The starting design is a nanobody (VHH) that lies across a largely helical face of the small ribosomal subunit protein uS15, from the Terrabacteria group. All structures here are modelled complexes, and all binding outcomes are predictions drawn from them, not measurements.

Target sequence: MALSKELKAQLVQEFGKNAKDTGSTTVQIAILTKEIDQLNAHLAKNIHDFHSSRSLLIKVGQRRSLINYLKKNDVAAYEEVANKLGFRR

Starting binder: EVQLVESGGGLVQPGGSLRLSCTASGMTSDNYLMGWYRQAPGNQRELAATIFLTDSIYYADSVKGRFTISRDKNTVYLQMNSLKPEDTAVYYCHLAPLSLSRPNPDYWGQGTQVTVSS

Folding the sequences together gives this model.
């Protein structure tokens, strides 16, 4: 399940340092989080869709790696992202 | 062997509350969805709520705002508030393992009856 271009642009604006900051770790975490939410909603109605369930697991792993990077290298950014996205503190 | 143990059902008056719990054992990883489905007499089994890693939750429109799903390790809870007669159903705990290589079977509890009646 892919995000719309409009939602991606909104996430870049909210989590990036500027409109050019499409590759920052915080933007990537935000994008992955919304993609994970969309996949969970899809799987709620299509639980046996293995392609989607595999994609969900891959994205959870990718987000975990980026979160761990922030915890090690930029605790303030990690705390801001965690608060805005509502995951563990 | 994956096992699901459910509890918390019963009879309650309209407007009342119940809390369901489901404990999973026998999983080899933490990568699974858990949730609650329900089936009223004469109807198909329908999803009520699902939770993944405590930060991704989905609710059916019919229960949103009244039901809250939560997870503590391998136990999932469904807090059901403001219960209505139309919530009367057998509630089933559900667990769906995620895998990179192949589909896995999902697992169901035996079901617990929730009855909302005056």
């Amino acid at each position: 399940m892919a995000l719309s271009k409009e939602l991606k642009a909104q996430l870049v604006q909210e989590f990036g340092k500027n409109a050019k900051d499409t590759g920052s770790t915080t933007v990537q975490i935000a994008i992955l989080t919304k993609e994970i939410d969309q996949l969970n909603a899809h799987l709620a109605k299509n639980i046996h869709d293995f392609h989607s369930s595999r994609s969900l697991l891959i994205k959870v792993g990718q987000r975990r790696s980026l979160i761990n990077y922030l915890k090690k290298n930029d605790v303030a950014a990690y705390e801001e992202v965690a608060n805005k996205l509502g995951f563990r503190r | 062997e994956v096992q699901l143990v459910e509890s918390g059902g019963g009879l309650v008056q309209p407007g009342g509350s119940l809390r369901l719990s489901c404990t999973a054992s026998g999983m080899t990883s933490d990568n699974y969805l858990m949730g609650w489905y329900r089936q009223a007499p004469g109807n198909q089994r329908e999803l009520a709520a699902t939770i993944f890693l405590t930060d991704s939750i989905y609710y059916a429109d019919s229960v949103k705002g009244r039901f809250t799903i939560s997870r503590d390790k391998n136990t999932v809870y469904l807090q059901m508030n403001s219960l209505k007669p139309e919530d009367t159903a057998v509630y089933y705990c559900h667990l769906a393992p995620l895998s990179l290589s192949r589909p896995n079977p999902d697992y169901w509890g035996q079901g617990t009856q929730v009855t909302v009646s005056s």

Residues are numbered sequentially along each chain, without an antibody scheme. From CDR1, Asn31 rests on target Leu57 and Leu33 on target Leu43. From CDR2, Phe52 meets target Val60, Asp55 forms a salt bridge with target Arg63, Ser56 hydrogen-bonds to target Asp37 and Asn40, and Tyr58 covers target Ala41 and Ala44. Framework Leu47 also touches target Ala44. From CDR3, His94 and Ala96 meet target Ile47, Leu98 lies on target Leu56 and Leu57, and Pro103 sits against target Phe50. Binder Leu100 touches target Leu57 and makes a backbone hydrogen bond to target Arg54.

Each mutant is made from the best binder so far, the incumbent, and judged against it. Its substitutions carry forward only if it replaces the incumbent.

The prediction for p.Thr54Gln is probably no real difference in affinity. Neither threonine nor the longer glutamine makes a steady target contact from this CDR2 position, so the exchange appears to leave the interface alone.

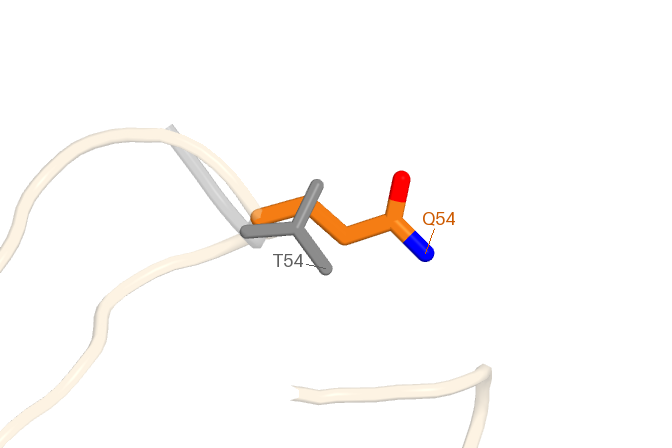
The p.Thr54Gln site, with no target residue near enough to draw; close-ups show the old side chain in gray, the new in orange and target residues in blue. Each close-up shows one of several predicted models, with close polar atoms joined by dashes; a bond that most other predictions lack is treated as absent in the text.

In the mutant carrying p.Leu33Phe and p.Ser101Arg, interaction with the target is expected to be essentially unaffected. Leucine in CDR1 touches target Leu43, while the broader phenylalanine also reaches target Asn40, Ile47 and Leu56. Binder Ser56, however, loses its hydrogen bond to target Asp37, which may offset the added packing. In CDR3, arginine only grazes target Phe50, as serine does.

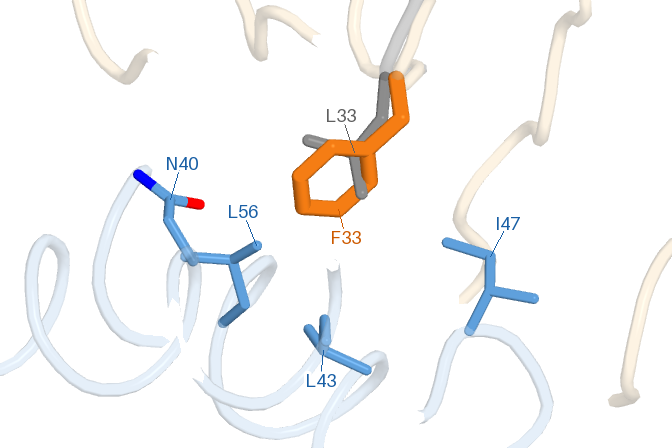
The p.Leu33Phe substitution beside target Asn40, Leu43, Ile47 and Leu56.

With p.Ser56His and p.Leu98Ala, the modelled interaction is severely undermined. The mutant has no reliable pose, so only the former contacts can guide an explanation. Histidine replaces the serine bonded to target Asp37 and Asn40, and alanine removes most of the side chain lying on target Leu56 and Leu57. Either change could be responsible.

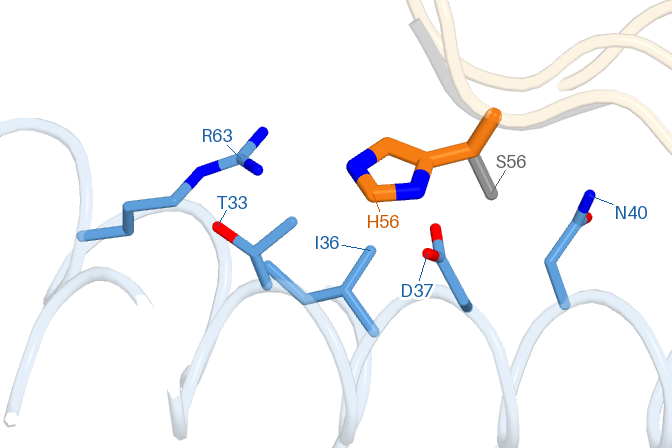
The p.Ser56His substitution, laid onto the earlier design's pose, near target Ile36, Asp37, Asn40 and Arg63.

For p.Ser56Ala, the computed affinity is probably much the same. Alanine gives up the serine's hydrogen bonds but still touches target Asn40. Nearby, binder Phe52 moves from target Val60 to target Asn40 and Leu43, binder Leu33 gains target Ile47, and the salt bridge to target Arg63 disappears. These polar links seem dispensable, at least when new packing accompanies their loss.

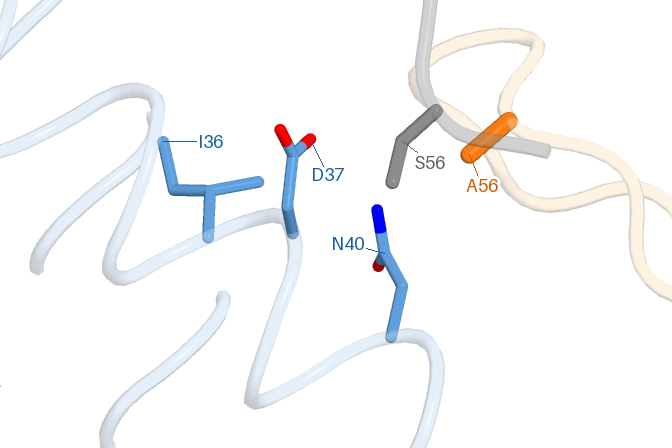
The p.Ser56Ala substitution beside target Ile36, Asp37 and Asn40.

Under p.Ser56Val with p.Arg102Tyr, binding is predicted to be disfavoured. Valine puts a branched, nonpolar group where serine bonds to target Asp37 and Asn40, while the replaced CDR3 arginine only brushes target Phe50. Since alanine is tolerated at binder position 56, valine's shape is a likelier problem than the missing hydroxyl. The mutant cannot be placed with confidence, though, and the tyrosine may contribute.

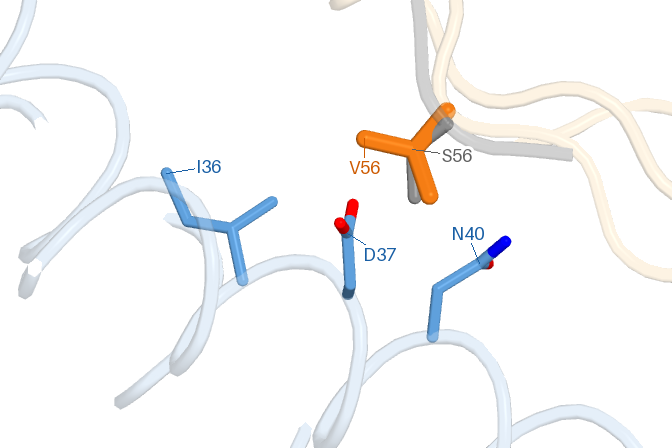
The p.Ser56Val substitution, laid onto the earlier design's pose, near target Ile36, Asp37 and Asn40.

After p.Asp55Pro, the predicted strength of the interaction is largely undisturbed. The CDR2 salt bridge to target Arg63 is lost, and proline merely skims target Gly86 and Arg88. Surface ion pairs often yield little net energy because water solvates the separate charges well, and that may be the case here.

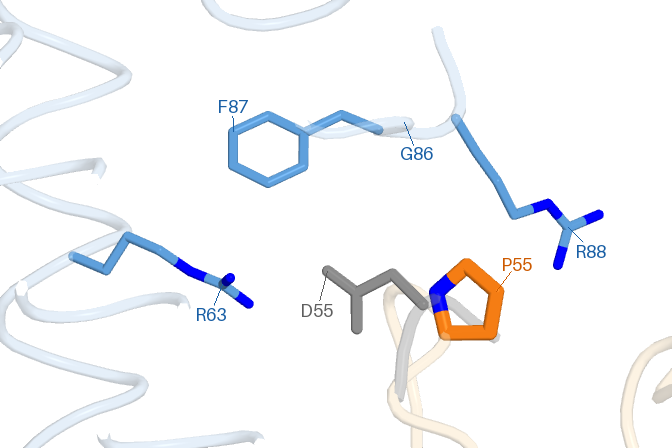
The p.Asp55Pro substitution with target Arg63, Gly86, Phe87 and Arg88.

The prediction for p.Leu98Val with p.Ser99Phe is a probable loss of affinity. Valine shortens the CDR3 side chain that reaches target Leu56 and Leu57. Phenylalanine adds bulk next door, where serine lightly touches target Phe50, Arg54 and Leu57. No dependable pose emerges, and although lost hydrophobic reach is plausible, the two effects cannot be separated.

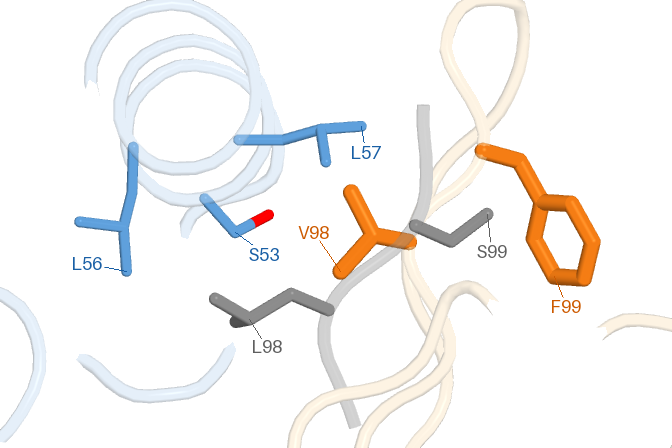
The p.Leu98Val and p.Ser99Phe substitutions near target Ser53, Leu56 and Leu57.

In the mutant combining p.Asn31Gly and p.Ser56Asn, interaction is expected to be disfavoured. Glycine removes the CDR1 side chain resting on target Leu57 and may loosen the loop. Asparagine in CDR2 remains polar, but need not reproduce serine's bonds to target Asp37 and Asn40. The new pose is uncertain, leaving the cause open.

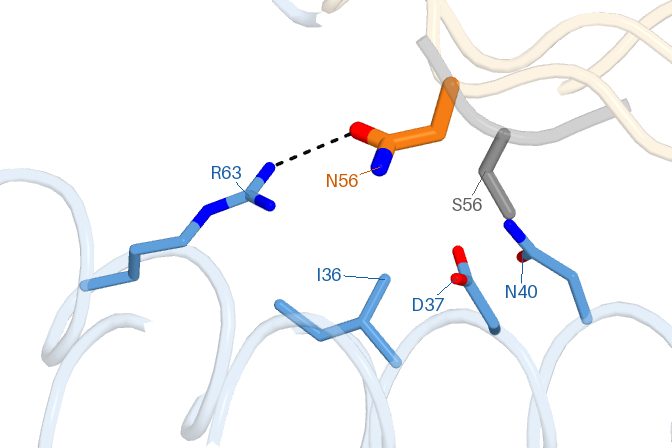
The p.Ser56Asn substitution with target Ile36, Asp37, Asn40 and Arg63.

With p.Tyr58Pro, the computed interaction is undermined. Tyrosine lies over target Ala41 and Ala44, whose small side chains let a ring approach the helix closely. Proline removes that cover and a backbone amide hydrogen, so it may also distort the end of CDR2. There is no trustworthy pose to distinguish these explanations.

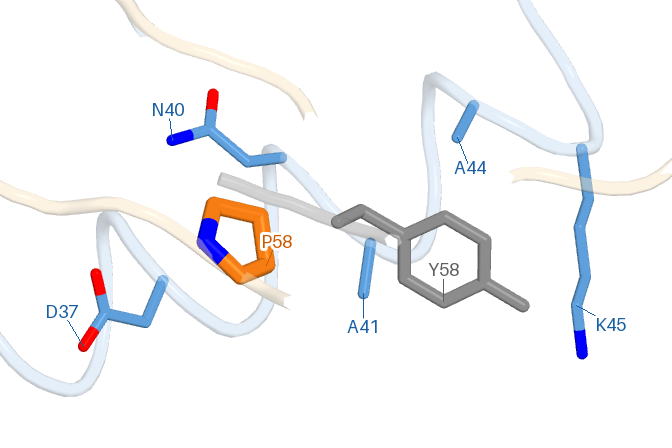
The p.Tyr58Pro substitution near target Asn40, Ala41, Ala44 and Lys45.

For p.Asn31Met with p.Ser56Lys, the models indicate a probable drop in affinity. Long, flexible side chains replace the asparagine on target Leu57 and the serine on target Asp37 and Asn40. Lysine could in principle pair with that aspartate, but no convincing complex supports the idea, and neither substitution can be singled out.

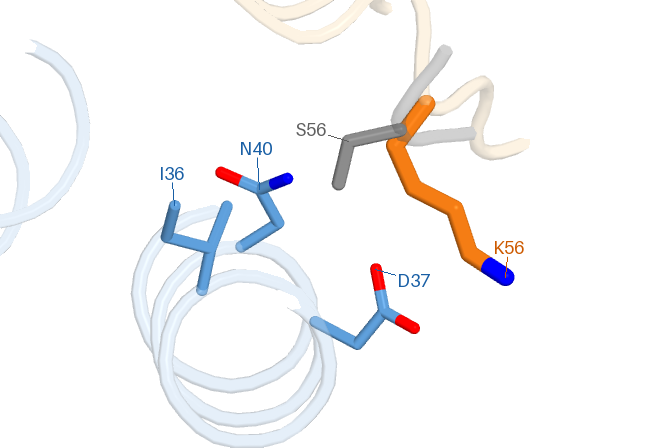
The p.Ser56Lys substitution beside target Ile36, Asp37 and Asn40.

Under p.Leu33Trp, binding is predicted to be disfavoured, and the mutant finds no well-defined pose. Both leucine and phenylalanine fit against target Leu43 from this CDR1 position, which suggests that the larger indole exceeds the available room. The starting design is still the incumbent.

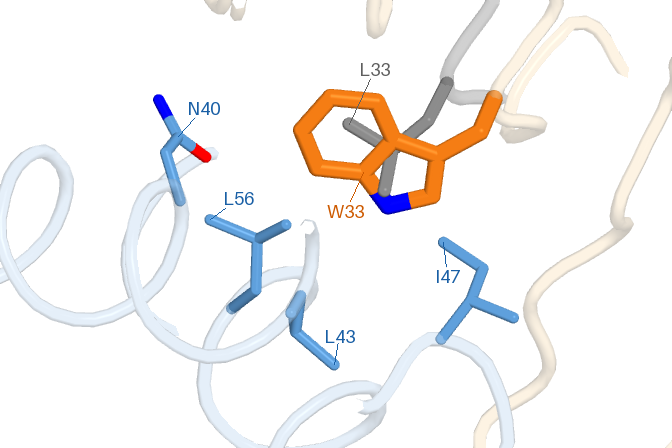
The p.Leu33Trp substitution with target Asn40, Leu43, Ile47 and Leu56.

With p.Ser56Tyr and p.Asn104Pro, the modelled interaction is reinforced, and this mutant becomes the incumbent. Tyrosine keeps the packing and backbone hydrogen bond to target Asn40, gives up the bond to target Asp37, and reaches target Ile36. It also hydrogen-bonds to target Arg63, which loses its salt bridge to binder Asp55. A flat ring with a polar tip may suit this mixed surface.

In CDR3, proline settles on target Ser53, where asparagine has no steady contact, and binder Asp106 gains a hydrogen bond to target His48. Proline may be steadying the loop, but the gain belongs to the pair of substitutions.

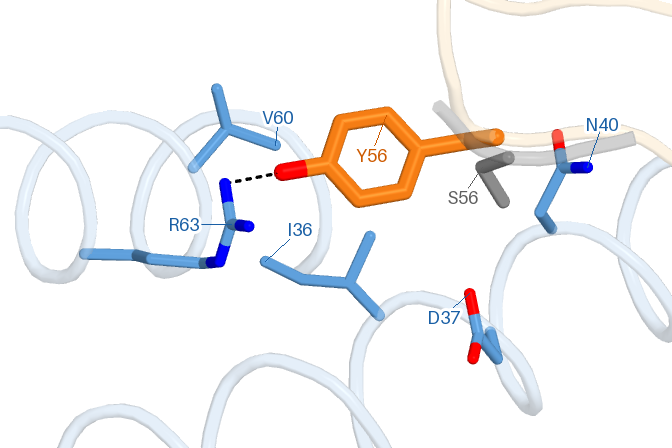
The p.Ser56Tyr substitution among target Ile36, Asp37, Asn40, Val60 and Arg63.

The prediction for p.Leu33Phe with p.Asp106Glu is a probable gain in affinity, and both carry forward. In the incumbent, Leu33 only grazes target Asn40, Leu43 and Ile47, whereas phenylalanine packs against these and target Leu56. The longer glutamate in CDR3 keeps the hydrogen bond to target His48 and adds packing on target Ile47 and His48. Binder Phe52 leaves target Val60. The same phenylalanine brings no advantage in its earlier pairing with p.Ser101Arg, so the benefit may reflect the altered background, the glutamate, or both.

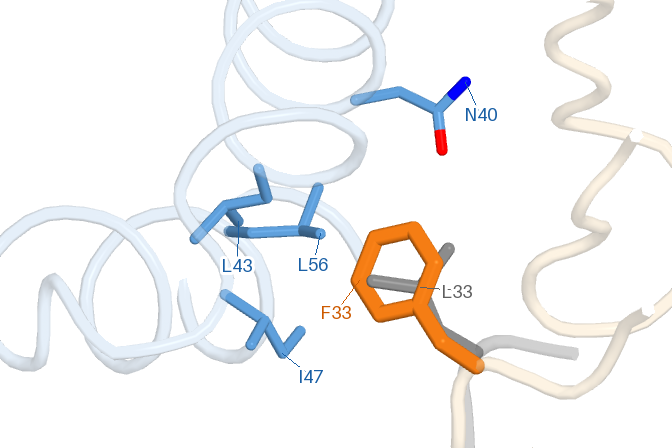
The p.Leu33Phe substitution among target Asn40, Leu43, Ile47 and Leu56.

In the p.Phe52Ala mutant, interaction is expected to be favoured, making it the new incumbent. The CDR2 phenylalanine rests on target Leu56, while alanine meets target Asn40. Binder Leu53 takes over the contact with target Leu56 and gains a backbone hydrogen bond to target Asn40, and binder Phe33 extends to target Ala44. In exchange, binder Tyr56 lets go of target Ile36 and Arg63, and binder Tyr58 of target Ala41. Removing the ring apparently lets the loop seat itself better against the helices.

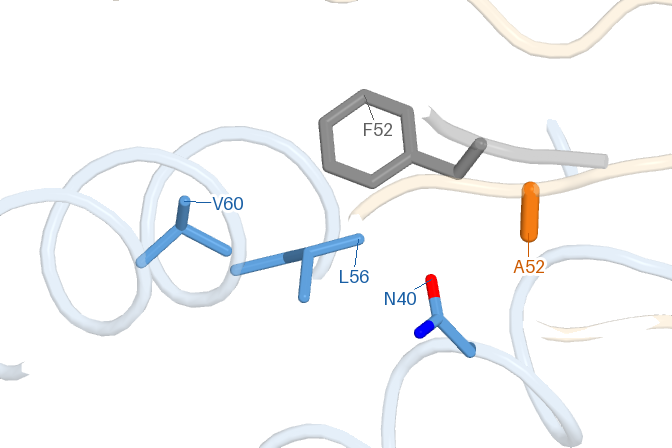
The p.Phe52Ala substitution near target Asn40, Leu56 and Val60.

After p.Ser99Met, the computed interaction is essentially undisturbed, and the incumbent stays. Like serine, methionine makes only glancing contact with target Phe50, Arg54 and Leu57. A hydrophobic side chain generally helps when it becomes buried, and this CDR3 position seems to offer little burial.

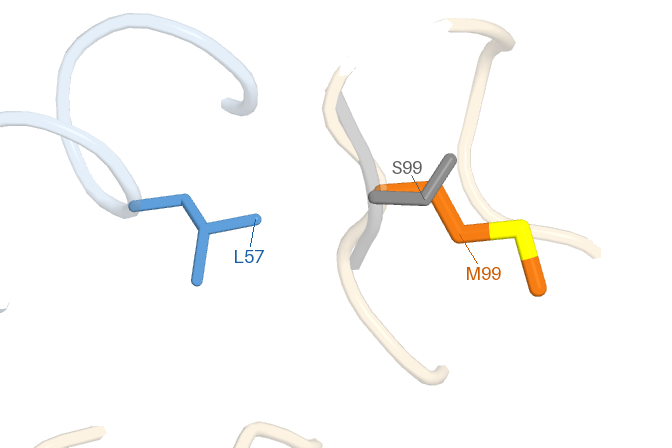
The p.Ser99Met substitution beside target Leu57.

For p.Leu98His, the models point to a large probable loss of affinity. The incumbent's leucine sits against target Ser53 and Leu56, and with histidine no credible pose remains. A polar, planar imidazole is presumably a poor match for a site that takes an aliphatic chain. This single substitution isolates the position, and agrees with the losses in the paired mutants carrying alanine or valine there.

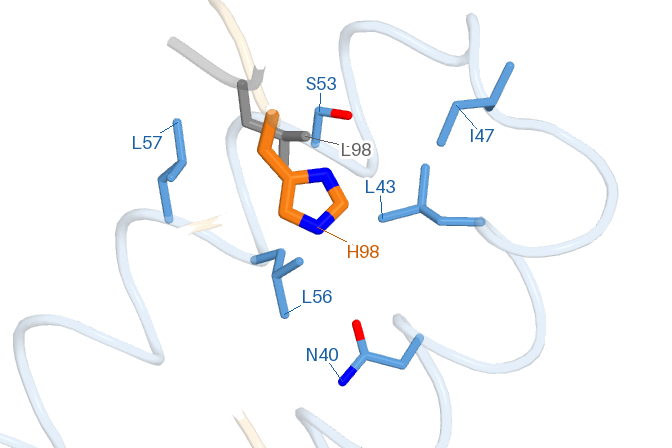
The p.Leu98His substitution with target Leu43, Ile47, Ser53, Leu56 and Leu57.

Under p.Asp55Gly with p.Tyr56Ser, binding is predicted to be strongly disfavoured. Binder position 55 has no steady contact before or after. The tyrosine spans target Asp37, Asn40 and Ala41, of which serine retains only Asn40. Binder Asn31 leaves target Leu57, binder Leu47 leaves target Ala44, and binder Leu53 loses its backbone bond to target Asn40.

Binder Phe33 and Thr54 gain packing on target Asn40, and binder Thr50 bonds to the backbone of target Ala44, but this evidently does not compensate. The missing ring is a plausible cause, although glycine may also make CDR2 too flexible.

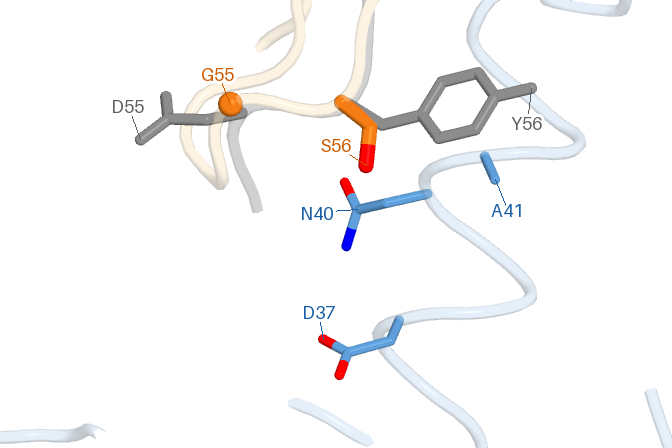
The p.Tyr56Ser and p.Asp55Gly substitutions near target Asp37, Asn40 and Ala41, with the old binder laid onto the new pose.

With p.Tyr58Ile and p.Ser101Ile, the modelled strength of the interaction is little changed. In CDR2, isoleucine keeps the tyrosine's contact with target Ala44 but not target Lys45, while binder Phe33 and Leu47 both lose target Ala44. In CDR3, isoleucine brushes target Phe50 just as serine does. The contacts do not explain why these losses cost so little, but a ring at binder position 58 appears optional in this background.

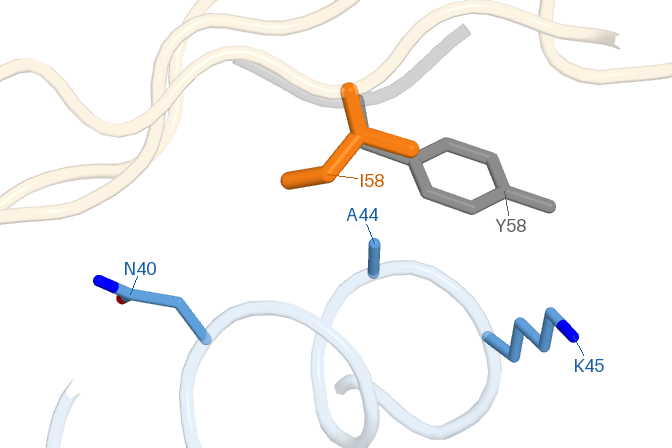
The p.Tyr58Ile substitution beside target Asn40, Ala44 and Lys45.

The best design overall carries p.Leu33Phe, p.Phe52Ala, p.Ser56Tyr, p.Asn104Pro and p.Asp106Glu. It is predicted to bind far better than the starting design, and its interface is modelled with confidence.

Final binder: EVQLVESGGGLVQPGGSLRLSCTASGMTSDNYFMGWYRQAPGNQRELAATIALTDYIYYADSVKGRFTISRDKNTVYLQMNSLKPEDTAVYYCHLAPLSLSRPPPEYWGQGTQVTVSS

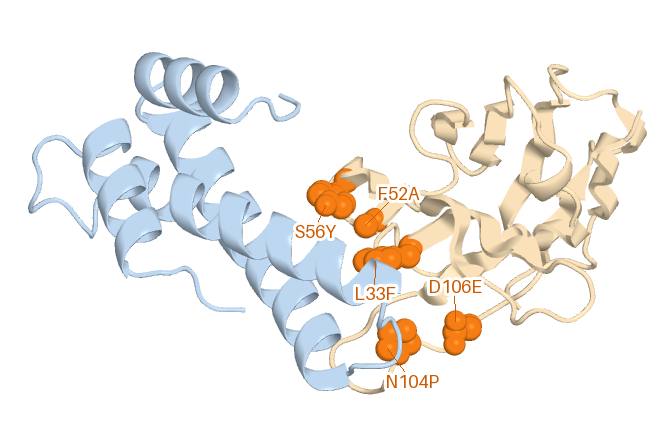
The whole final complex, with the target in pale blue, the binder in pale orange and the side chains that differ from the start as orange spheres.

The predictions favour a binder that covers the target's hydrophobic patch of Leu43, Ile47, Leu56 and Leu57 with closely fitted side chains. On the binder, this means leucine at position 98 and phenylalanine at 33, supported by Pro104 and Glu106 against target Ile47, though the last three enter only through paired substitutions. Around target Asn40, the models favour a small binder residue at 52, which seems to let its neighbour Leu53 engage, together with tyrosine at 56 and a side chain at 58 able to cover target Ala44.

The changes tried at binder positions 54 and 101, methionine at 99, and the salt bridge to target Arg63 appear to matter little. The predictions argue against tryptophan at binder position 33, proline at 58 and histidine at 98. With less certainty, because the evidence comes from pairs, they also discourage shortening binder Leu98, replacing binder Asn31, placing histidine, valine, asparagine or lysine at 56, and returning that position to serine once the loop has settled around tyrosine.